Scientist: The target is a bacterial DNA-deoxyinosine glycosylase: MHKQSFAAIISELPKTLILGSLPGDISLEVNQYYGHPRNRFWKMMFEIFETEFSEDYEIRKQLILQNKFALWDVAHSADRKGSMDVDMKNVLPNQIDELLNEYPTIDKIIFNGKKSEQLFWKYFDEKTSIEYISLPSTSPANAQFSYERLLKIWKNAII

The starting minibinder is: QHVDEKRLSDTTPAERSMIARAAQRAIELGFNSDTPPLRVVYPDGSVANLFVDGDRIRAYVRLADGPRLEVRMTRDEARAAAAAQ

Here is the predicted structure of the unmutated complex.
């Protein structure tokens, strides 16, 4: 099945771009980044920034934007039979170089998961002005990382 | 951009040299799938990124001004490539 990622969530002066690979099927269904109820991304972000947890997507987006984050995915589109990135074929990457040129304040890229990073280095070159950080996936499929371990790793990379 | 797929046996000596260097780092780390990509960068801008996923290893190689390549190999093939250097 052909799947298409979302437009970036981004404001005027972002510092950090967080990249996934392609949204999972639940996220696509609800039209929200990291929309699976068991994805740990939002819970962690609210905890890291010491803000009362909310399921309201507009509040979630404001949390990220206020802290100078942008969200996107490496794939603009791909063919995938399930929600697992291992099944992706016919990937068309997003125009990430153009985004970085448009928002030159971005100086850090965080890969949310190994597949996101694998796709990134498949299609894009390193820029010397940018720090690249590999983090374990927040997806519930990444069962080897407890919430507490994942939070520690992500918090250390963000703060 | 287009990425060419090659078997390890079809790589040029330059491509194999970069892959071997990245493979040496993978060997030192015991082929740990949890590591970040193993990067080799040459002064001319050539780069290899090697990803370990169990016995499935992928190298993304670009010689300066050359095409982007994906090369898939096993742990044994990576060991052999490293040993040949």
């Amino acid at each position: 099945m052909h799947k298409q990622s979302f437009a970036a969530i981004i404001s005027e002066l972002p510092k950090t771009l967080i990249l996934g690979s392609l949204p999972g099927d639940i996220s696509l269904e609800v039209n929200q980044y990291y929309g699976h109820p068991r994805n740990r991304f939002w819970k962690m972000m609210f905890e890291i920034f010491e803000t009362e947890f909310s399921e309201d997507y507009e509040i979630r987006k404001q949390l990220i934007l206020q802290n100078k984050f942008a969200l996107w995915d490496v794939a603009h589109s791909a063919d995938r039979k399930g929600s697992m990135d291992v099944d992706m074929k016919n990937v068309l990457p997003n125009q990430i170089d153009e985004l970085l040129n448009e928002y030159p304040t971005i100086d850090k890229i965080i890969f949310n998961g190994k597949k996101s990073e694998q796709l990134f280095w498949k299609y894009f070159d390193e820029k010397t002005s940018i720090e690249y950080i590999s983090l374990p996936s927040t997806s519930p499929a990444n069962a080897q990382f407890s919430y507490e371990r994942l939070l520690k790793i992500w918090k250390n990379a963000i703060i | 951009q287009h990425v060419d797929e090659k078997r390890l046996s079809d790589t040029t000596p330059a491509e194999r040299s970069m892959i071997a260097r990245a493979a040496q780092r993978a060997i030192e780390l015991g082929f740990n799938s949890d590591t970040p990509p193993l990067r080799v960068v040459y002064p001319d801008g050539s780069v290899a990124n090697l990803f370990v996923d169990g016995d499935r290893i992928r190298a993304y190689v670009r010689l300066a001004d050359g095409p982007r390549l994906e090369v898939r190999m096993t742990r044994d093939e990576a060991r052999a490539a490293a040993a040949a250097q």

All structures and binding outcomes here are computed, not measured.

Take V3E+F51R. Binder V3 rests against target K122 and Y123, and F51 against E117, Q118 and W121. Is predicted binding better or worse?

Colleague: Much worse, with no reliable pose. Both mutations put charge where a nonpolar side chain was packing, which probably spoils the fit.

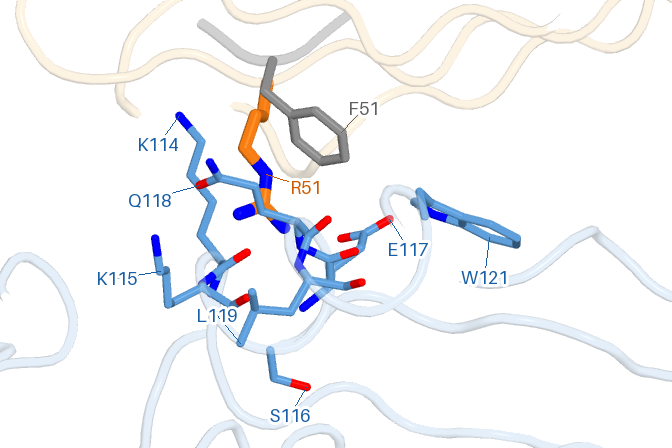
F51R on the parent's pose near target E117, Q118 and W121, with the old side chain gray, the new orange and the target blue. In every panel, a dashed line is a polar contact in that particular model; the text counts only contacts that most of the models share.

Scientist: F51I+R58L+R68A also changes R58, near the target's like-charged K115, and R68, which contacts target Y123 and F124 and salt-bridges D125. True or false: it should favor binding.

Colleague: False; predicted binding falls sharply, and the pose is uncertain. Losing the ring and R68's contacts may outweigh any relief from repulsion.

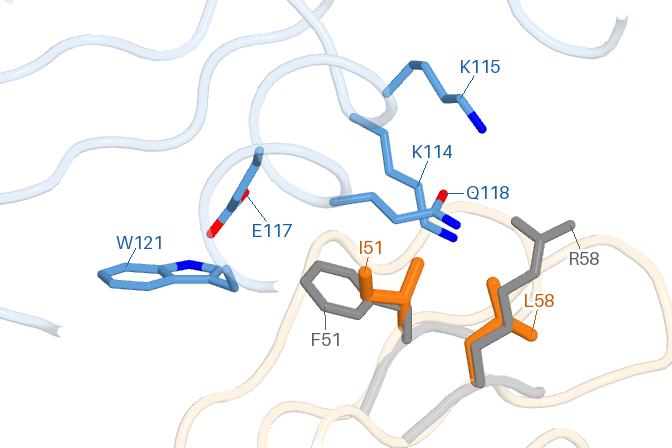
F51I and R58L on the parent's pose, near target K115, Q118 and W121.

Scientist: Binder P36 grazes target S134, and N49 lies against W121. Does P36S+N49K weaken or strengthen the modelled association?

Colleague: It weakens it, leaving no dependable pose. Serine may loosen the loop, or lysine may fit poorly beside the tryptophan.

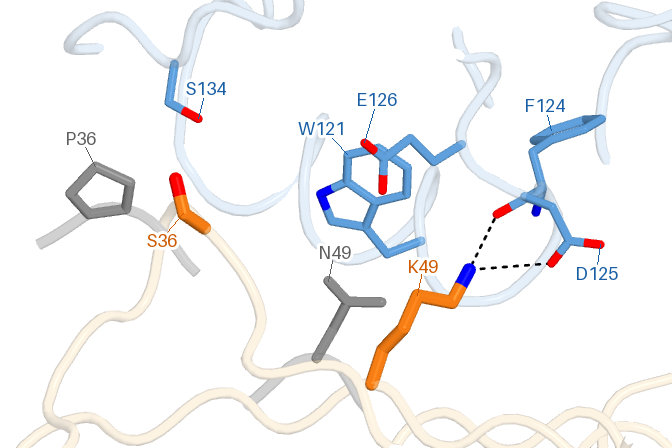
N49K and P36S with target W121, E126 and S134.

Scientist: T11V+T35S changes two loop threonines with no steady target contact. Better or worse?

Colleague: Better, by prediction, so this becomes the parent. The backbones of binder S35 and N32 now hydrogen-bond to target K114, F51 reaches it too, and E5 pairs with K122. Binder P37 leaves W121, and Y60 and R68 lose hydrogen bonds to Q118 and Y123. V11 touches nothing on the target; perhaps serine lets its loop settle around K114.

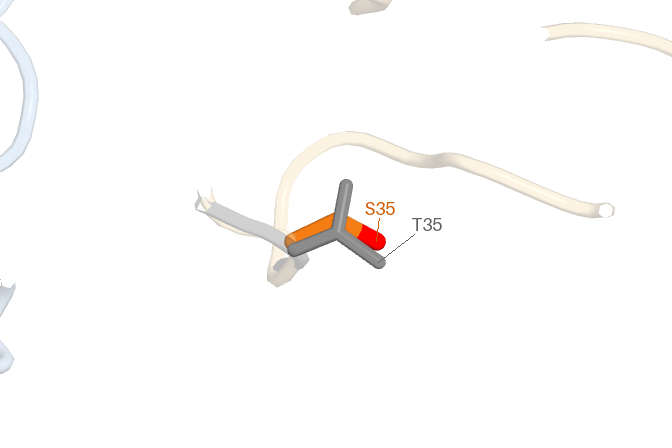
T35S, with no target residue close enough to draw.

Scientist: Binder D34 hydrogen-bonds to target Q144, and R62 salt-bridges D125. True or false: D34A+R62E should favor binding.

Colleague: False; it is predicted to hurt badly, and no clear pose emerges. Alanine's side chain cannot hydrogen-bond, and glutamate probably repels D125.

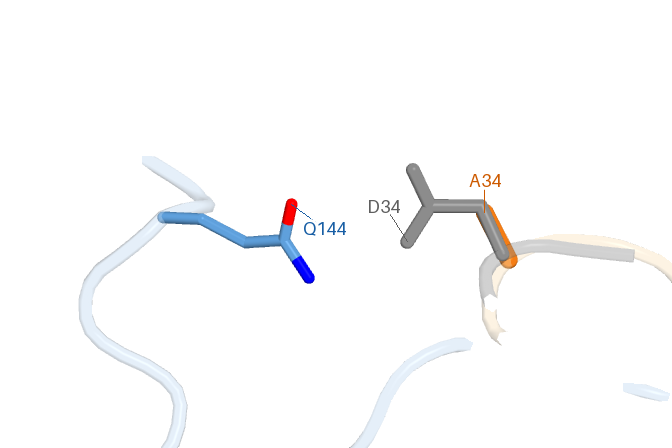
D34A on the parent's pose, with target Q144.

Scientist: S33W+D34T changes D34 again, plus S33, whose backbone hydrogen-bonds to target K114. Weaker or stronger?

Colleague: Far weaker in the model, without a trustworthy pose. Tryptophan may crowd the loop, and threonine may not reach Q144.

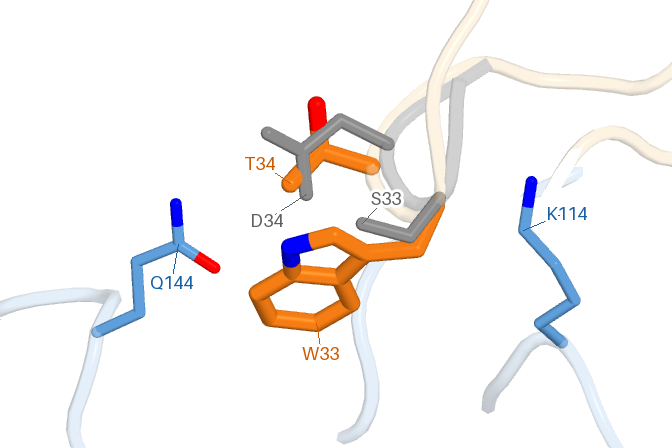
S33W and D34T with target K114 and Q144.

Scientist: R58T+P67E+R79L alters two strand positions and one in a helix, none steadily touching the target in this parent. Better or worse?

Colleague: Predicted binding is much better, and all three carry forward. The new residues make no steady contact either. Binder R68 regains its hydrogen bond to target Y123's backbone, while N32 loses its bond to K114. That hardly explains the gain, though a less positive binder may suit the target's nearby lysines.

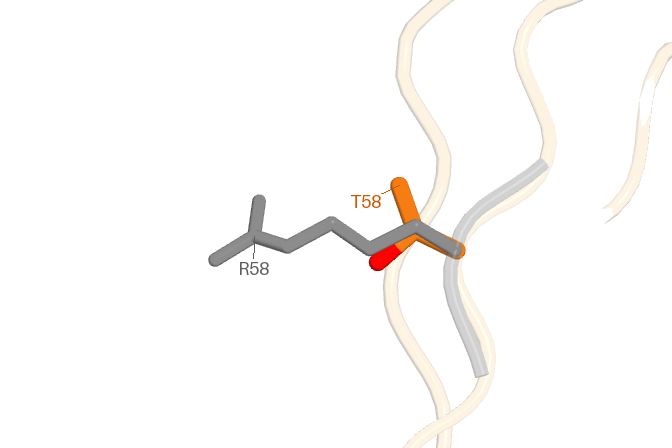
R58T, with no target residue near enough to show.

Scientist: N49D+F51D+Y60P changes three strand residues touching target W121, with Y60 also against Q118 and K122. True or false: it should favor binding.

Colleague: False; the prediction is far poorer, with no settled pose. Two aromatic rings disappear, and proline probably disrupts the strand.

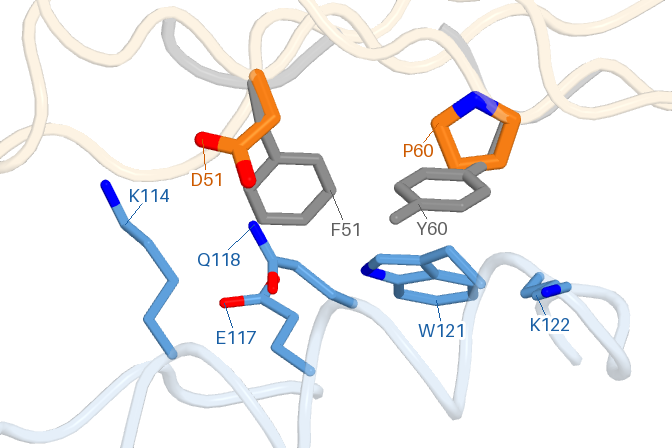
F51D and Y60P on the parent's pose, facing target Q118, W121 and K122.

Scientist: S33D+A82V changes the serine whose backbone binds target K114 and a helix alanine with no steady contact. Weaker or stronger?

Colleague: Stronger, as computed, making this the new parent. D33 keeps the backbone bond, and K114 gains a hydrogen bond from binder V52's backbone and a salt bridge with D53. R68 loses its bond to target Y123, and V82 stays out of contact. Extra negative charge may help hold the lysine, though neither mutation is tested alone.

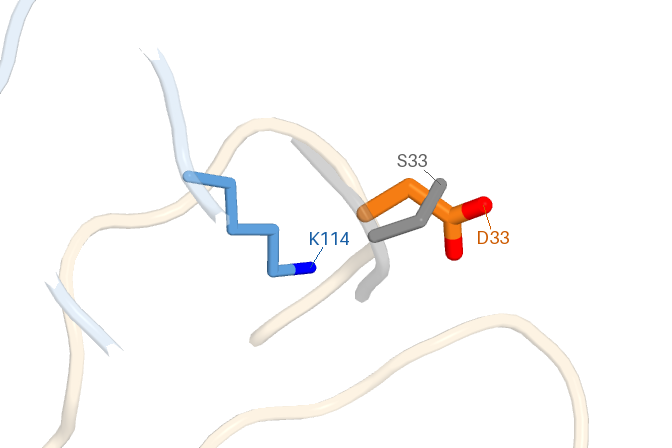
S33D beside target K114.

Scientist: D34E+F51N+E70R changes the contact with target Q144, the ring on W121, and E70's salt bridge to K122. Better or worse?

Colleague: Much worse by prediction, and the pose is unresolved. Arginine likely repels K122, asparagine covers less surface than phenylalanine, and glutamate may be too long.

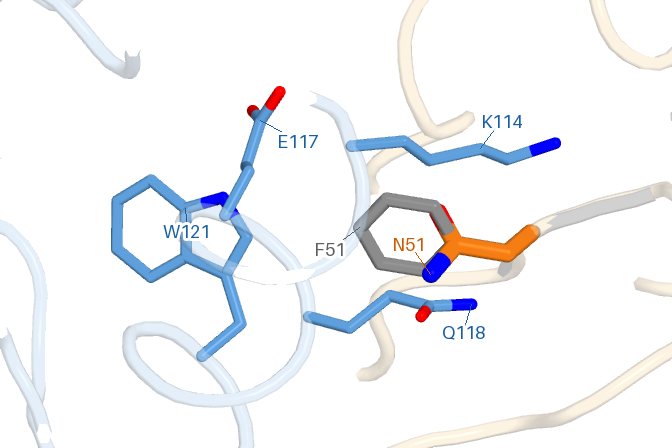
F51N on the parent's pose, near target K114, E117, Q118 and W121.

Scientist: Binder Q1 packs against target Y123 and hydrogen-bonds to its backbone, while E5 and D53 salt-bridge K122 and K114. True or false: Q1S+E5D+D53S should favor binding.

Colleague: False; modelled binding drops steeply. S1 only brushes target P93 and Y123, both salt bridges vanish, and binder R68 shifts its hydrogen bond from K122's backbone to Y123's. Aspartate keeps the charge at position 5 but apparently lacks the reach.

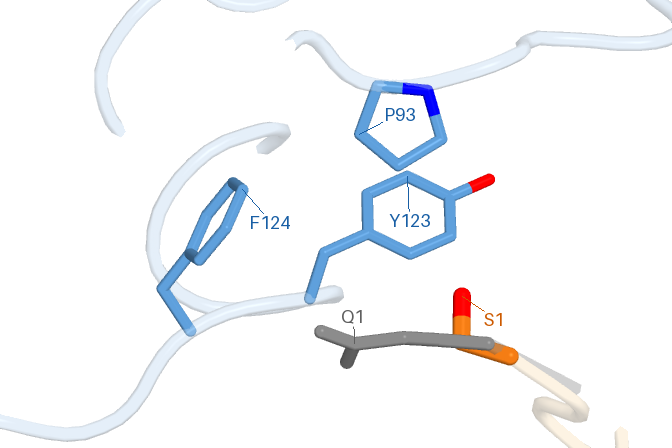
Q1S with target P93, Y123 and F124.

Scientist: V3F+G30L enlarges the valine against target K122 and Y123 and a loop glycine with no steady contact. Weaker or stronger?

Colleague: Predicted to be far weaker, with no convincing pose. Phenylalanine may be too bulky, or the loop may need glycine's flexibility.

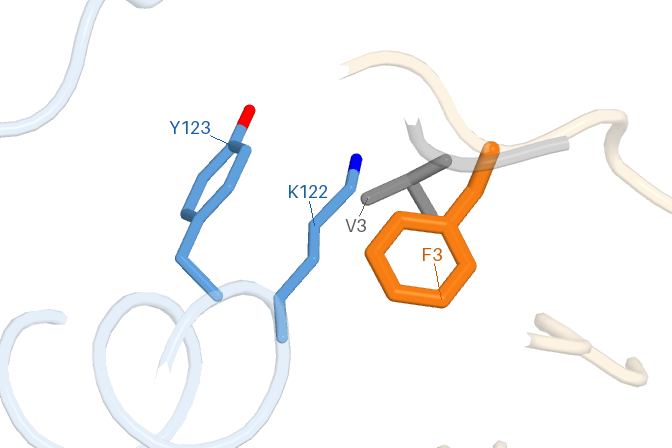
V3F beside target K122 and Y123.

Scientist: R39E+F51H+R68L changes the central ring and the arginines paired with target E126 and D125. Better or worse?

Colleague: The prediction is much worse, and placement is uncertain. Neither replacement for arginine can pair with an acid, and histidine may be too polar for F51's site.

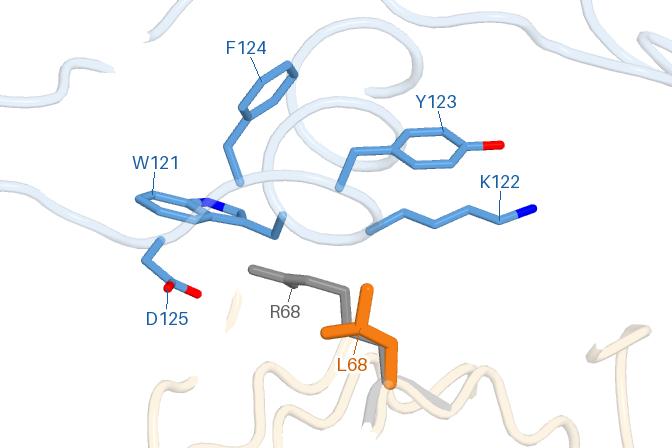
R68L on the parent's pose, near target Y123, F124 and D125.

Scientist: N49Y+E70R changes the binder residues against target W121 and K122. True or false: it should favor binding.

Colleague: False; expected binding is far lower, with no firm pose. Charge reversal again plausibly repels K122, obscuring whatever tyrosine does.

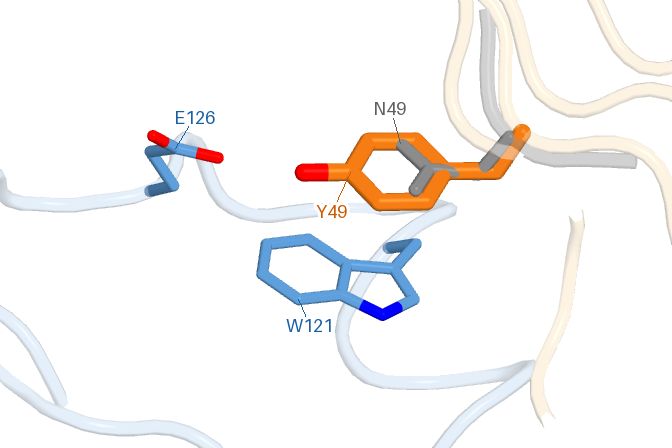
N49Y on the parent's pose, with target W121 and E126.

Scientist: N49L+R62H changes that same neighbor of target W121 and the arginine bridging to D125. Weaker or stronger?

Colleague: Much weaker, computationally. L49 still touches W121, H62 hydrogen-bonds to D125 and W121's backbone, and binder E70 gains packing against K122. These contacts seemingly cannot replace the salt bridge, though leucine may contribute to the loss.

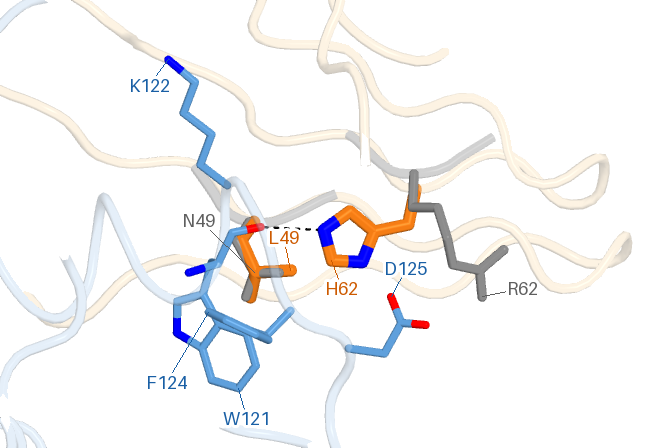
R62H and N49L with target W121, K122, F124 and D125.

Scientist: Which design is best overall?

Colleague: The one carrying T11V+S33D+T35S+R58T+P67E+R79L+A82V, predicted with a confident interface to bind far better than the start: QHVDEKRLSDVTPAERSMIARAAQRAIELGFNDDSPPLRVVYPDGSVANLFVDGDRITAYVRLADGERLEVRMTRDEALAAVAAQ

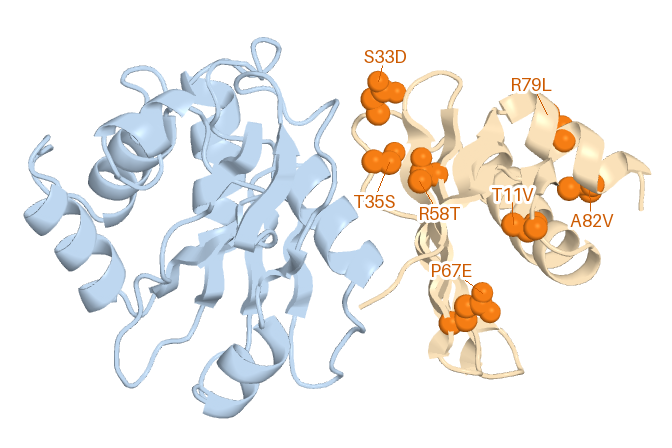
The final complex, with the target pale blue, the binder pale orange and the mutated side chains as orange spheres.

Scientist: What does this target want from a binder?

Colleague: The predictions favor aromatic F51 and Y60, with compact N49, against the target helix around Q118 and W121. Around them, charges should be complementary: binder R39 for target E126, R62 and R68 for D125, E5 and E70 for K122, and D53 for K114, which also bonds to the backbones of binder D33 and V52. Binder Q1 and a modest nonpolar V3 cover target Y123, while D34 reaches Q144.

The predictions argue against replacing F51, reversing or shortening those charged side chains, and adding bulk at positions 3 or 33. The gains come from positions whose side chains make little direct contact. Every mutant combines mutations, though, so each individual preference remains an inference.